# Designing a minibinder against a bacterial MoaD/ThiS family protein

The target is a bacterial MoaD/ThiS family protein.

Target sequence: MDITLKFTAQIKDVVGKASDTVTANDGTNLQQLLTNLGGIYGERFKAILFDEKGAYRHSNLIVINQSQVNYEDNVTLADGMEITLMSPISGG

Starting binder sequence: MDLKEIFKEVSKDGSFDDPDDLEELFEEIKKDVEDSDDEEKKEEVEEISEIFKKIVKNKEKNNEEIDKETVVIFLQVIISILQS

Predicted starting complex, target first:
């Protein structure tokens, strides 16, 4: 399935682009996707989403199709979803 | 208007749970952005504000209140852009 990513604010600077499309296996959940994005975009991106222990930083907003979602709910993703990530924190 | 003053008021347990207060917040953001010379910052702030307005409308449609923490994070993002 294909997921569209939108990066705003400081995340855009760290990734180097405002949007991307990634392919994920059917049935992939939000938490797994975000972890996989760390492998794609590198350590600065990981540091925005997760602390040194790998715990999610609740200072970020996750928006799916105009709805704010909670990382802990770990929603199942669907083909064509648009996920927007926002952070007040700069990677640097 | 200084967005940091608005942020302080929201964080103070003030009455920022009324949709009309959010509309006033968006108008103050728009004013601060229009004073900026940076068109990329203006466009980014507008994009984020539109996303947030849709979240607020969705909450109102479901008779839900927007989480104060979500408003605080939104403001932190906006202030971060304008200061960068």
């Amino acid at each position: 399935m294909d997921i569209t990513l939108k990066f705003t604010a400081q995340i855009k600077d760290v990734v180097g682009k405002a949007s991307d499309t990634v392919t994920a296996n059917d049935g992939t959940n939000l938490q797994q996707l975000l972890t996989n994005l760390g492998g794609i975009y590198g350590e600065r991106f990981k540091a925005i989403l997760f602390d040194e222990k790998g715990a999610y930083r609740h200072s970020n907003l996750i928006v799916i199709n105009q709805s704010q979602v909670n990382y802990e709910d770990n929603v199942t993703l669907a083909d064509g979803m648009e996920i927007t990530l926002m952070s007040p924190i700069s990677g640097g | 208007m200084d967005l940091k003053e608005i942020f302080k008021e929201v964080s103070k347990d003030g009455s920022f749970d009324d949709p009309d207060d959010l509309e006033e917040l968006f108008e103050e953001i728009k004013k601060d952005v229009e004073d900026s010379d940076d068109e990329e910052k203006k466009e980014e702030v507008e994009e984020i504000s539109e996303i947030f307005k849709k979240i607020v409308k969705n909450k109102e449609k479901n008779n839900e209140e927007i989480d104060k923490e979500t408003v605080v994070i939104f403001l932190q993002v906006i202030i971060s852009i304008l200061q960068s």

All structures and binding effects described here are computed predictions, and none has been measured in a laboratory.

## Along the binder's third and fourth helices

The pair p.Ile55Gln and p.Ser84Tyr is predicted to weaken binding. On the binder's third helix, Ile55 rests against target Val63 and Gln68, whereas glutamine keeps only Gln68. Tyr84, in the binder's tail, adds packing and a hydrogen bond with target Asp13, but binder Glu44 loses its hydrogen bond to the backbone of target Ala9. Giving up a hydrophobic partner for Val63 may cost more than the tyrosine recovers.

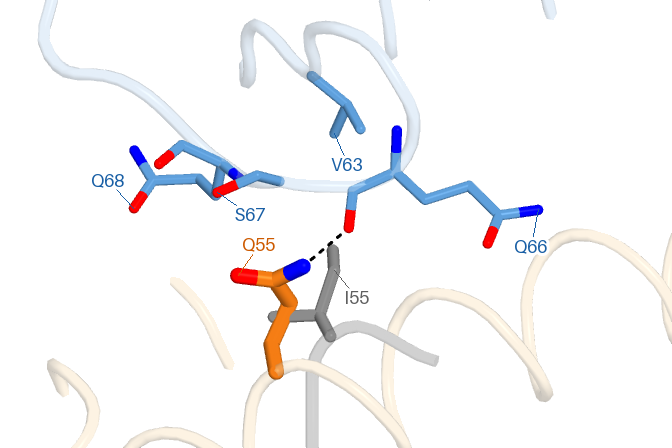
Close-up of p.Ile55Gln near Val63 and Gln68, with the old side chain gray, the new one orange and target residues blue. In every panel, a dashed line is a polar contact in that particular model; the description keeps to bonds found in a majority of the models.

With p.Glu69Leu and p.Ile81Val, both in the fourth helix, the binder is expected to bind about as strongly. Glu69 only grazes target His58, and leucine finds no lasting partner. Val81 still covers target Ala9 despite being shorter than isoleucine, which suggests some latitude in size here. The starting design remains the running best.

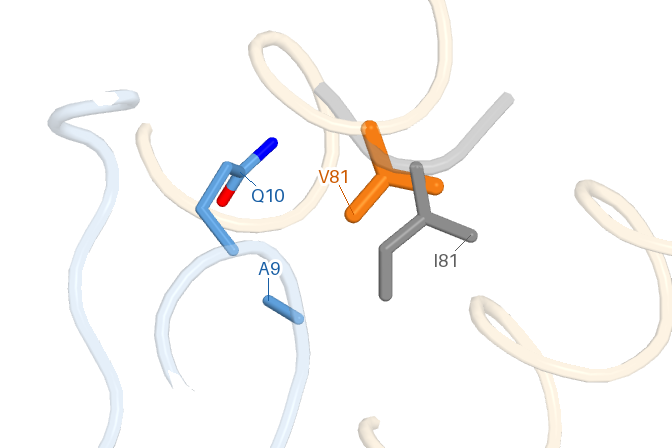
The p.Ile81Val site beside target Ala9 and Gln10.

If p.Glu69Asp, p.Ile73Leu and p.Gln76Met are made, predicted binding stays much the same, and none is kept. Asp69 makes no stable contact, Leu73 takes over isoleucine's place against target Ser59 and Leu61, and Met76 lies on target Pro88 as glutamine does. The new side chains seem to repeat the work of the old ones.

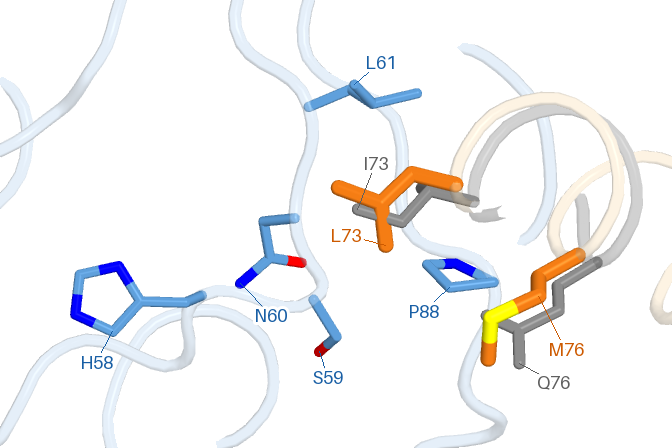
Mutations p.Ile73Leu and p.Gln76Met with target Ser59, Leu61 and Pro88.

For p.Glu44Asn, p.Ile55Thr and p.Ile73Trp together, the prediction is far worse than the running best. The binder cannot be placed reliably, so there are no new contacts to read. The variant removes the charge that pairs with target Lys12, puts a smaller, more polar residue by target Val63, and brings a large ring toward target Ser59 and Leu61. Any of these could contribute.

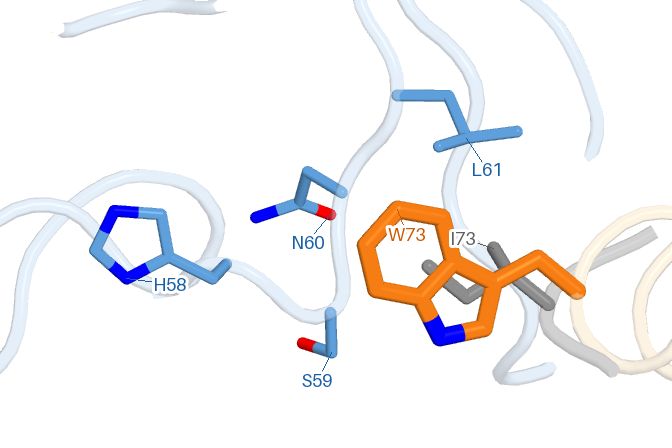
The p.Ile73Trp site with target residues His58 through Leu61.

The variant carrying p.Lys54Leu, p.Ser80His and p.Ser84Asn is predicted to bind worse. Leu54 preserves lysine's contact with target Gln66, and position 84 stays unengaged. The visible loss is in the fourth helix: Ser80 hydrogen-bonds to target Gln10, while histidine only brushes Ala9 and Gln10. The larger ring may be a poor fit there.

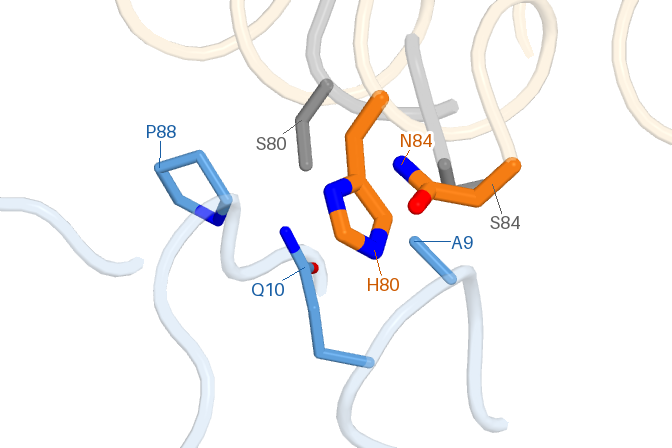
Mutations p.Ser80His and p.Ser84Asn near target Ala9, Gln10 and Pro88.

The combination of p.Lys54Ser, p.Ile55Val and p.Ser80Ala performs on par with the running best in the prediction, and is not kept. Ser54 still touches target Gln66, and Val55 holds target Val63 while letting go of Gln68. Ala80 trades the Gln10 hydrogen bond for packing on target Pro88. That bond therefore looks dispensable, at least when a small side chain takes over.

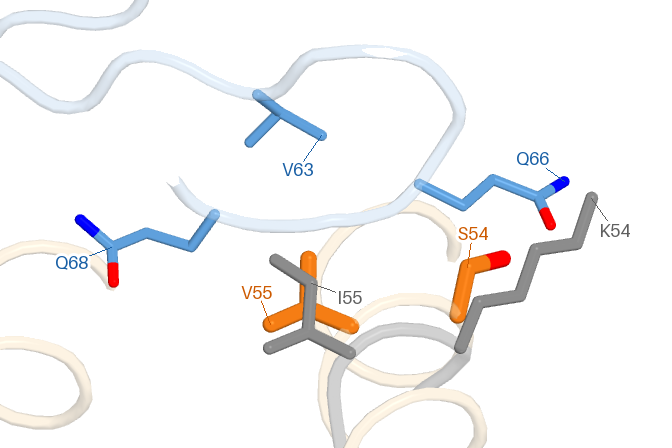
Mutations p.Ile55Val and p.Lys54Ser facing target Val63, Gln66 and Gln68.

## The target surface around Leu61 and Met86

Together, p.Lys8Asn, p.Glu44Asp and p.Val77Ile are predicted to improve binding. Position 8, in the first helix, has no stable target contact either way. Asp44 keeps the salt bridge to target Lys12 and packs against Ala9 instead of hydrogen-bonding to it. Binder Glu47 also pairs with Lys12, though binder Glu40 now sits near the like-charged target Asp13.

In the fourth helix, Val77 touches target Ser87 and Pro88, and isoleucine's extra carbon extends that reach to Leu61 and Met86. Better hydrophobic coverage is a plausible reason for the gain, although the mutations are not separated. This variant becomes the running best.

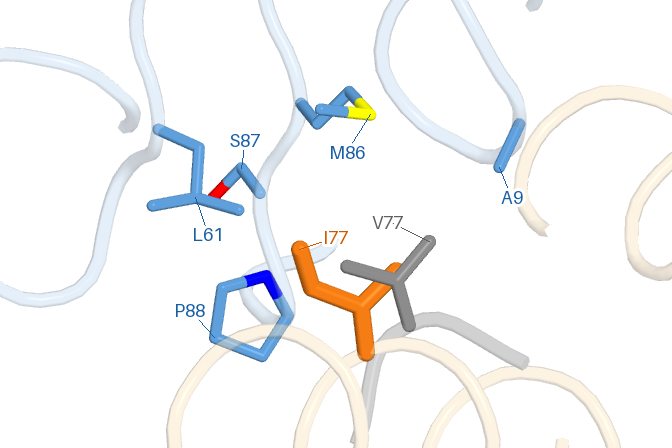
The p.Val77Ile site among target Leu61, Met86, Ser87 and Pro88.

If the binder then takes p.Ile48Phe, p.Ile51Met and p.Ile77Val, it is expected to bind less strongly. In the third helix, Phe48 retains isoleucine's contacts with target Thr8 and Met86, and Met51 adds Thr84 to its Met86 contact. However, Val77 withdraws from target Leu61 and Met86, and binder Glu47 loses its salt bridge. Extra bulk on one helix apparently fails to offset these losses.

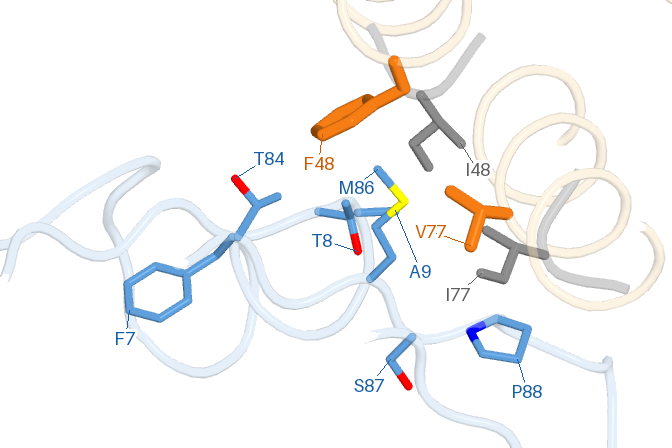
Mutations p.Ile77Val and p.Ile48Phe with target Thr8, Met86, Ser87 and Pro88.

If p.Asn62Lys, p.Thr70Val and p.Ile73Lys are made, the binder is predicted to bind better. Lys62 just reaches target Ser67, where asparagine has no partner, and position 70 shifts from target Leu61 to Gln68. Lys73 keeps isoleucine's packing on Leu61 and adds a hydrogen bond to the backbone of target His58. Lysine may suit this spot because it offers a nonpolar stem with a hydrogen-bond donor at its tip. All three mutations join the running best.

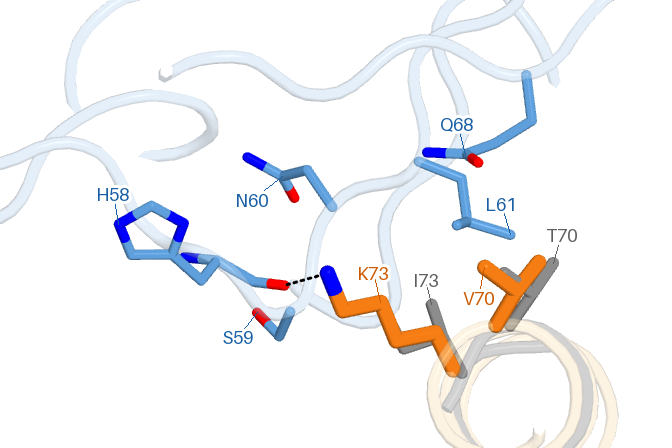
Mutations p.Ile73Lys and p.Thr70Val near target His58, Leu61 and Gln68.

With p.Ile48Asn and p.Ile77Phe, the computed result is far worse than the running best. Asn48 still meets target Thr8 and Met86, but places a polar amide against the greasy methionine. Phe77 keeps target Met86, Ser87 and Pro88 while exchanging Leu61 for Ala9. Poorer chemistry at 48, poorer shape at 77, or both could be responsible.

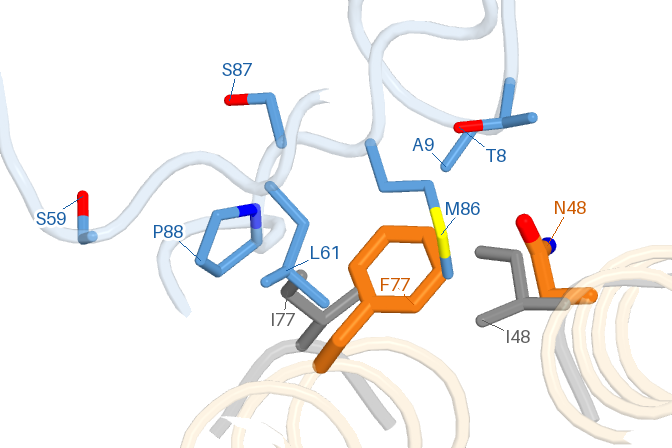
Mutations p.Ile77Phe and p.Ile48Asn with target Thr8, Ala9, Leu61 and Met86.

The p.Lys73Ser and p.Ile77Leu variant is predicted to bind far worse. Ser73 still touches target Leu61 but lacks the hydrogen bond to His58. Leu77 has the same partners as isoleucine, yet binder Ile48, Ile55 and Ile81 lose target Thr8, Gln68 and Ala9, respectively. Leucine's different branching may change how the helices sit, though its effect cannot be separated from the loss of lysine.

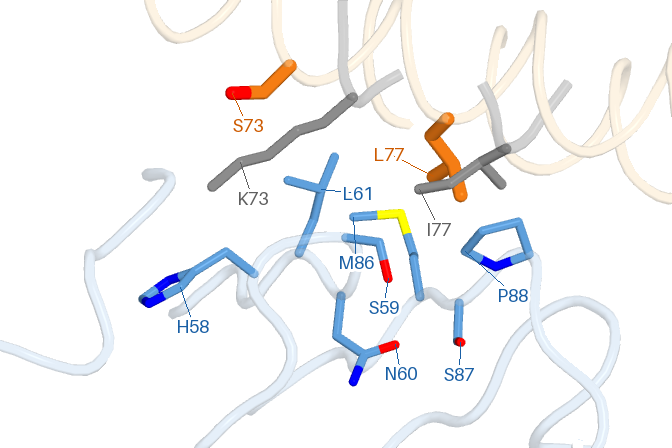
Mutations p.Ile77Leu and p.Lys73Ser with target His58, Leu61, Met86 and Pro88.

The combination of p.Glu47Gly, p.Lys62Arg and p.Ile77Val is computed to perform worse than the running best. Gly47 gives up the salt bridge to target Lys12, and glycine generally favors helices less than glutamate does. Arg62 grazes target Ser67 just as lysine does. Val77 keeps Met86 this time but again misses Leu61, consistent with valine being a little short.

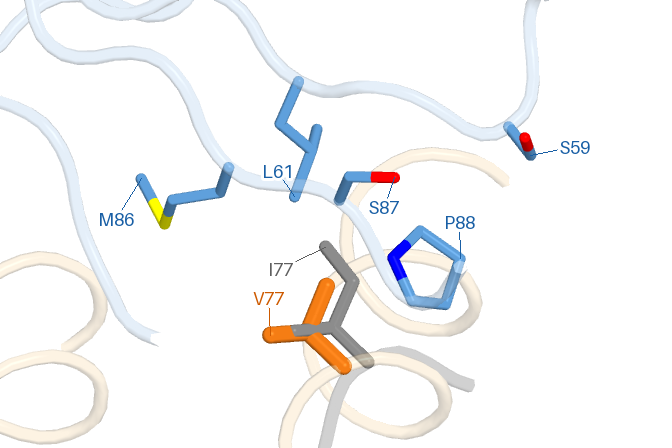
The p.Ile77Val site facing target Leu61, Met86, Ser87 and Pro88.

The pair p.Val70Met and p.Phe74Tyr has essentially no predicted effect and is not carried forward. Met70 leans on target Gln68 as valine does, and either ring at 74 only skims target Leu61. New contacts between the binder's C-terminal end and target Ile89 bring no evident benefit.

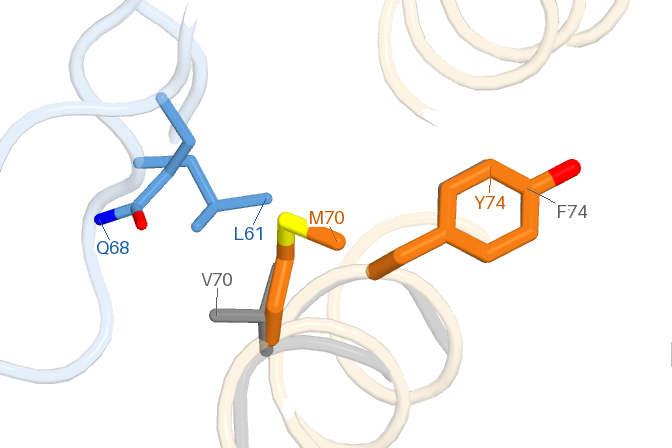
Mutations p.Val70Met and p.Phe74Tyr beside target Leu61 and Gln68.

## The flanks near target Lys12, Pro88 and Gln68

Given p.Glu47Lys and p.Ser80Gly, the binder is expected to bind less strongly. Position 47 goes from a salt bridge with target Lys12 to a positive charge beside it. In the running best, Ser80 packs on target Pro88 and hydrogen-bonds to its backbone, and glycine does neither. Repulsion and lost packing are both likely costs.

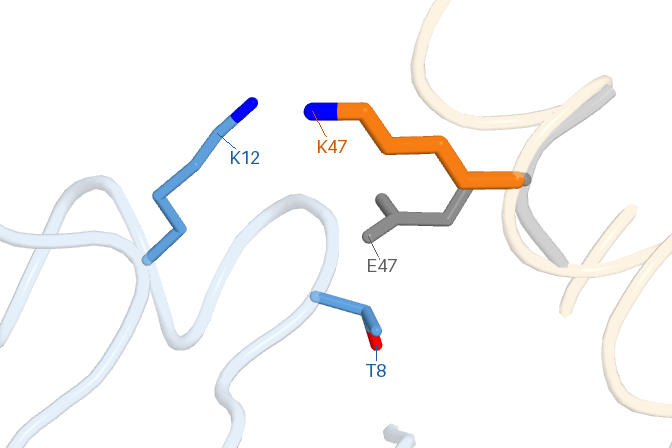
The p.Glu47Lys site next to target Thr8 and Lys12.

If p.Glu47Val, p.Val70Asn and p.Ser80Arg are made, predicted binding is worse. Val47 cannot pair with target Lys12, and Arg80 stays on target Pro88 without serine's hydrogen bond. Asn70 gains a hydrogen bond to target Gln68 and a contact with Leu61, but these evidently do not rescue the variant.

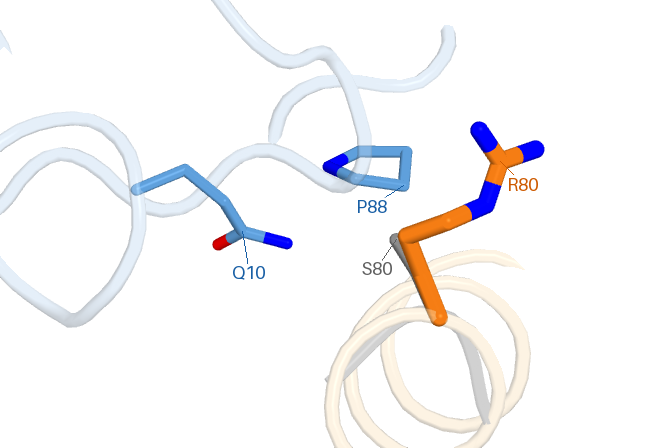
The p.Ser80Arg site between target Gln10 and Pro88.

For p.Val70Arg with p.Ser80Leu, the prediction is far worse than the running best. Arg70 adds hydrogen bonds to the side chain and backbone of target Gln68, while Leu80 keeps only the packing on target Pro88. Elsewhere, binder Ile55 loses Gln68 and binder Asn58 loses its bond to target Ser67. The larger side chains may disturb their neighbors, so a new hydrogen bond needs judging alongside what disappears around it.

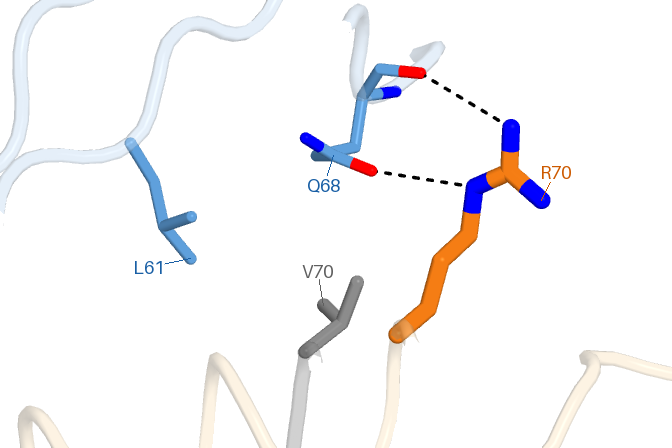
The p.Val70Arg site by target Leu61 and Gln68.

The p.Asn58Thr and p.Gln76Ile variant is predicted to bind worse. In the third helix, Asn58 hydrogen-bonds to target Ser67, whereas threonine bonds to the backbone of Gln66. Ile76 makes fuller contact with target Pro88 than glutamine does here. These contacts do not clearly explain the decline, although the Ser67 bond may matter.

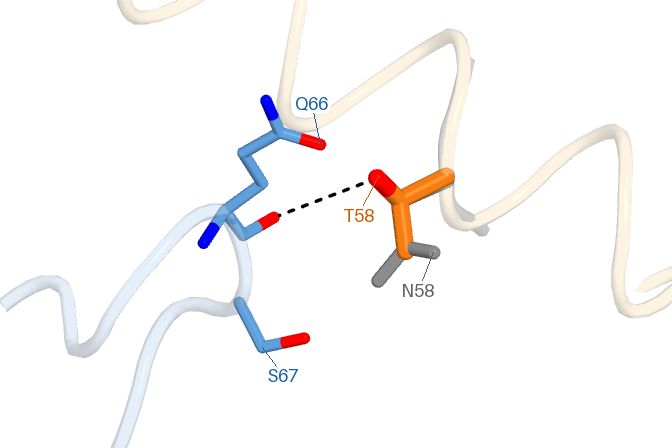
The p.Asn58Thr site with target Gln66 and Ser67.

The pair p.Glu40Lys and p.Ser80Ala is computed to outperform the running best, and replaces it. On the third helix, Lys40 turns a like-charge encounter with target Asp13 into a salt bridge. Ala80 gives up serine's hydrogen bond but stays packed on target Pro88. The charge reversal is the more obvious explanation, though it is not tested alone.

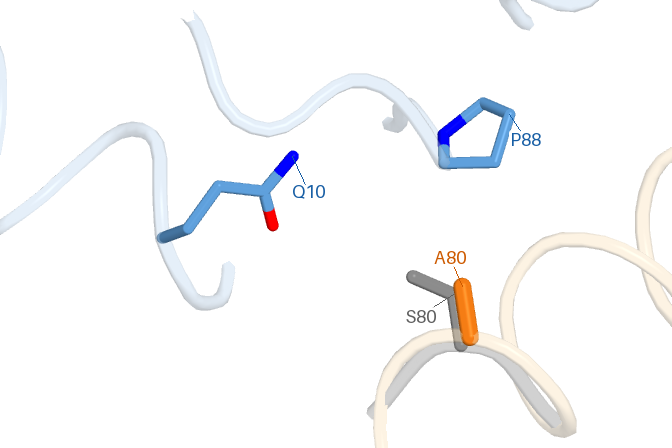
The p.Ser80Ala site near target Gln10 and Pro88.

Together, p.Lys30Gln and p.Ile55Val are predicted to improve binding, and both are kept. Position 30, in the second helix, has no lasting target contact before or after. Val55 retains target Val63 and releases Gln68. Meanwhile, binder Ile51 gains target Thr84, binder Asn58 packs against target Gln66, and binder Lys62 hydrogen-bonds to target Ser67. Valine may let this helix settle closer, but it is also part of an earlier neutral variant, so any benefit may depend on context.

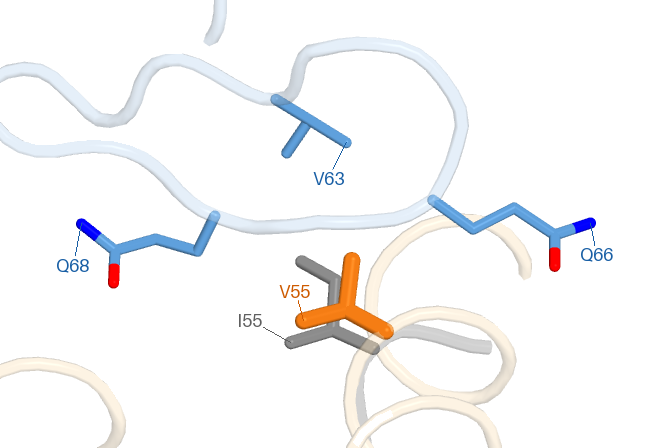
The p.Ile55Val site facing target Val63, Gln66 and Gln68.

## The whole interface

That last variant is the overall best, with a confidently modelled interface and far better predicted binding than the starting design.

Final binder sequence: MDLKEIFNEVSKDGSFDDPDDLEELFEEIQKDVEDSDDEKKKEDVEEISEIFKKVVKNKEKKNEEIDKEVVVKFLQIIIAILQS

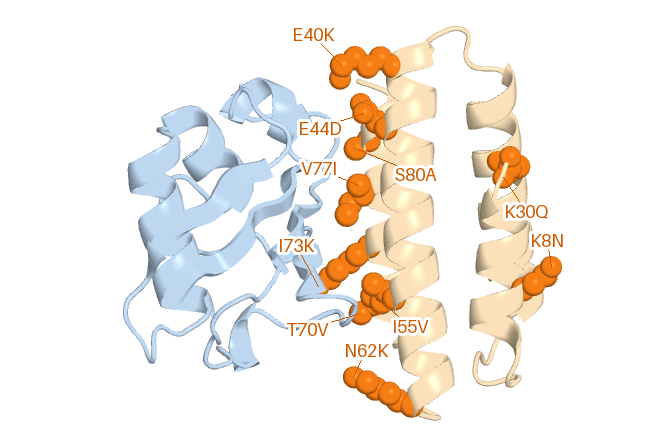
The final complex, with the target pale blue, the binder pale orange and side chains that differ from the start as orange spheres.

Every variant combines mutations, so preferences at single positions remain inferences. At the center, the predictions favor medium-sized aliphatic side chains: binder Ile48 and Ile51 around target Met86, Val55 on target Val63, and Ile77 across target Leu61, Met86, Ser87 and Pro88. Alongside these, they favor a small Ala80 against target Pro88, isoleucine or valine at 81 on target Ala9, and valine or methionine at 70 against target Gln68.

Around that center, they favor complementary charges, with binder Asp44 and Glu47 facing target Lys12 and binder Lys40 facing target Asp13. The polar anchors are binder Lys73 on the backbone of target His58, and binder Asn58 and Lys62 on the target loop holding Gln66 and Ser67.

The predictions argue against polar replacements at binder positions 48 and 55, valine, leucine or phenylalanine in place of Ile77, and serine or tryptophan at 73. They also disfavor losing the acid at 47, asparagine or arginine at 70, and either glycine or a bulky side chain at 80.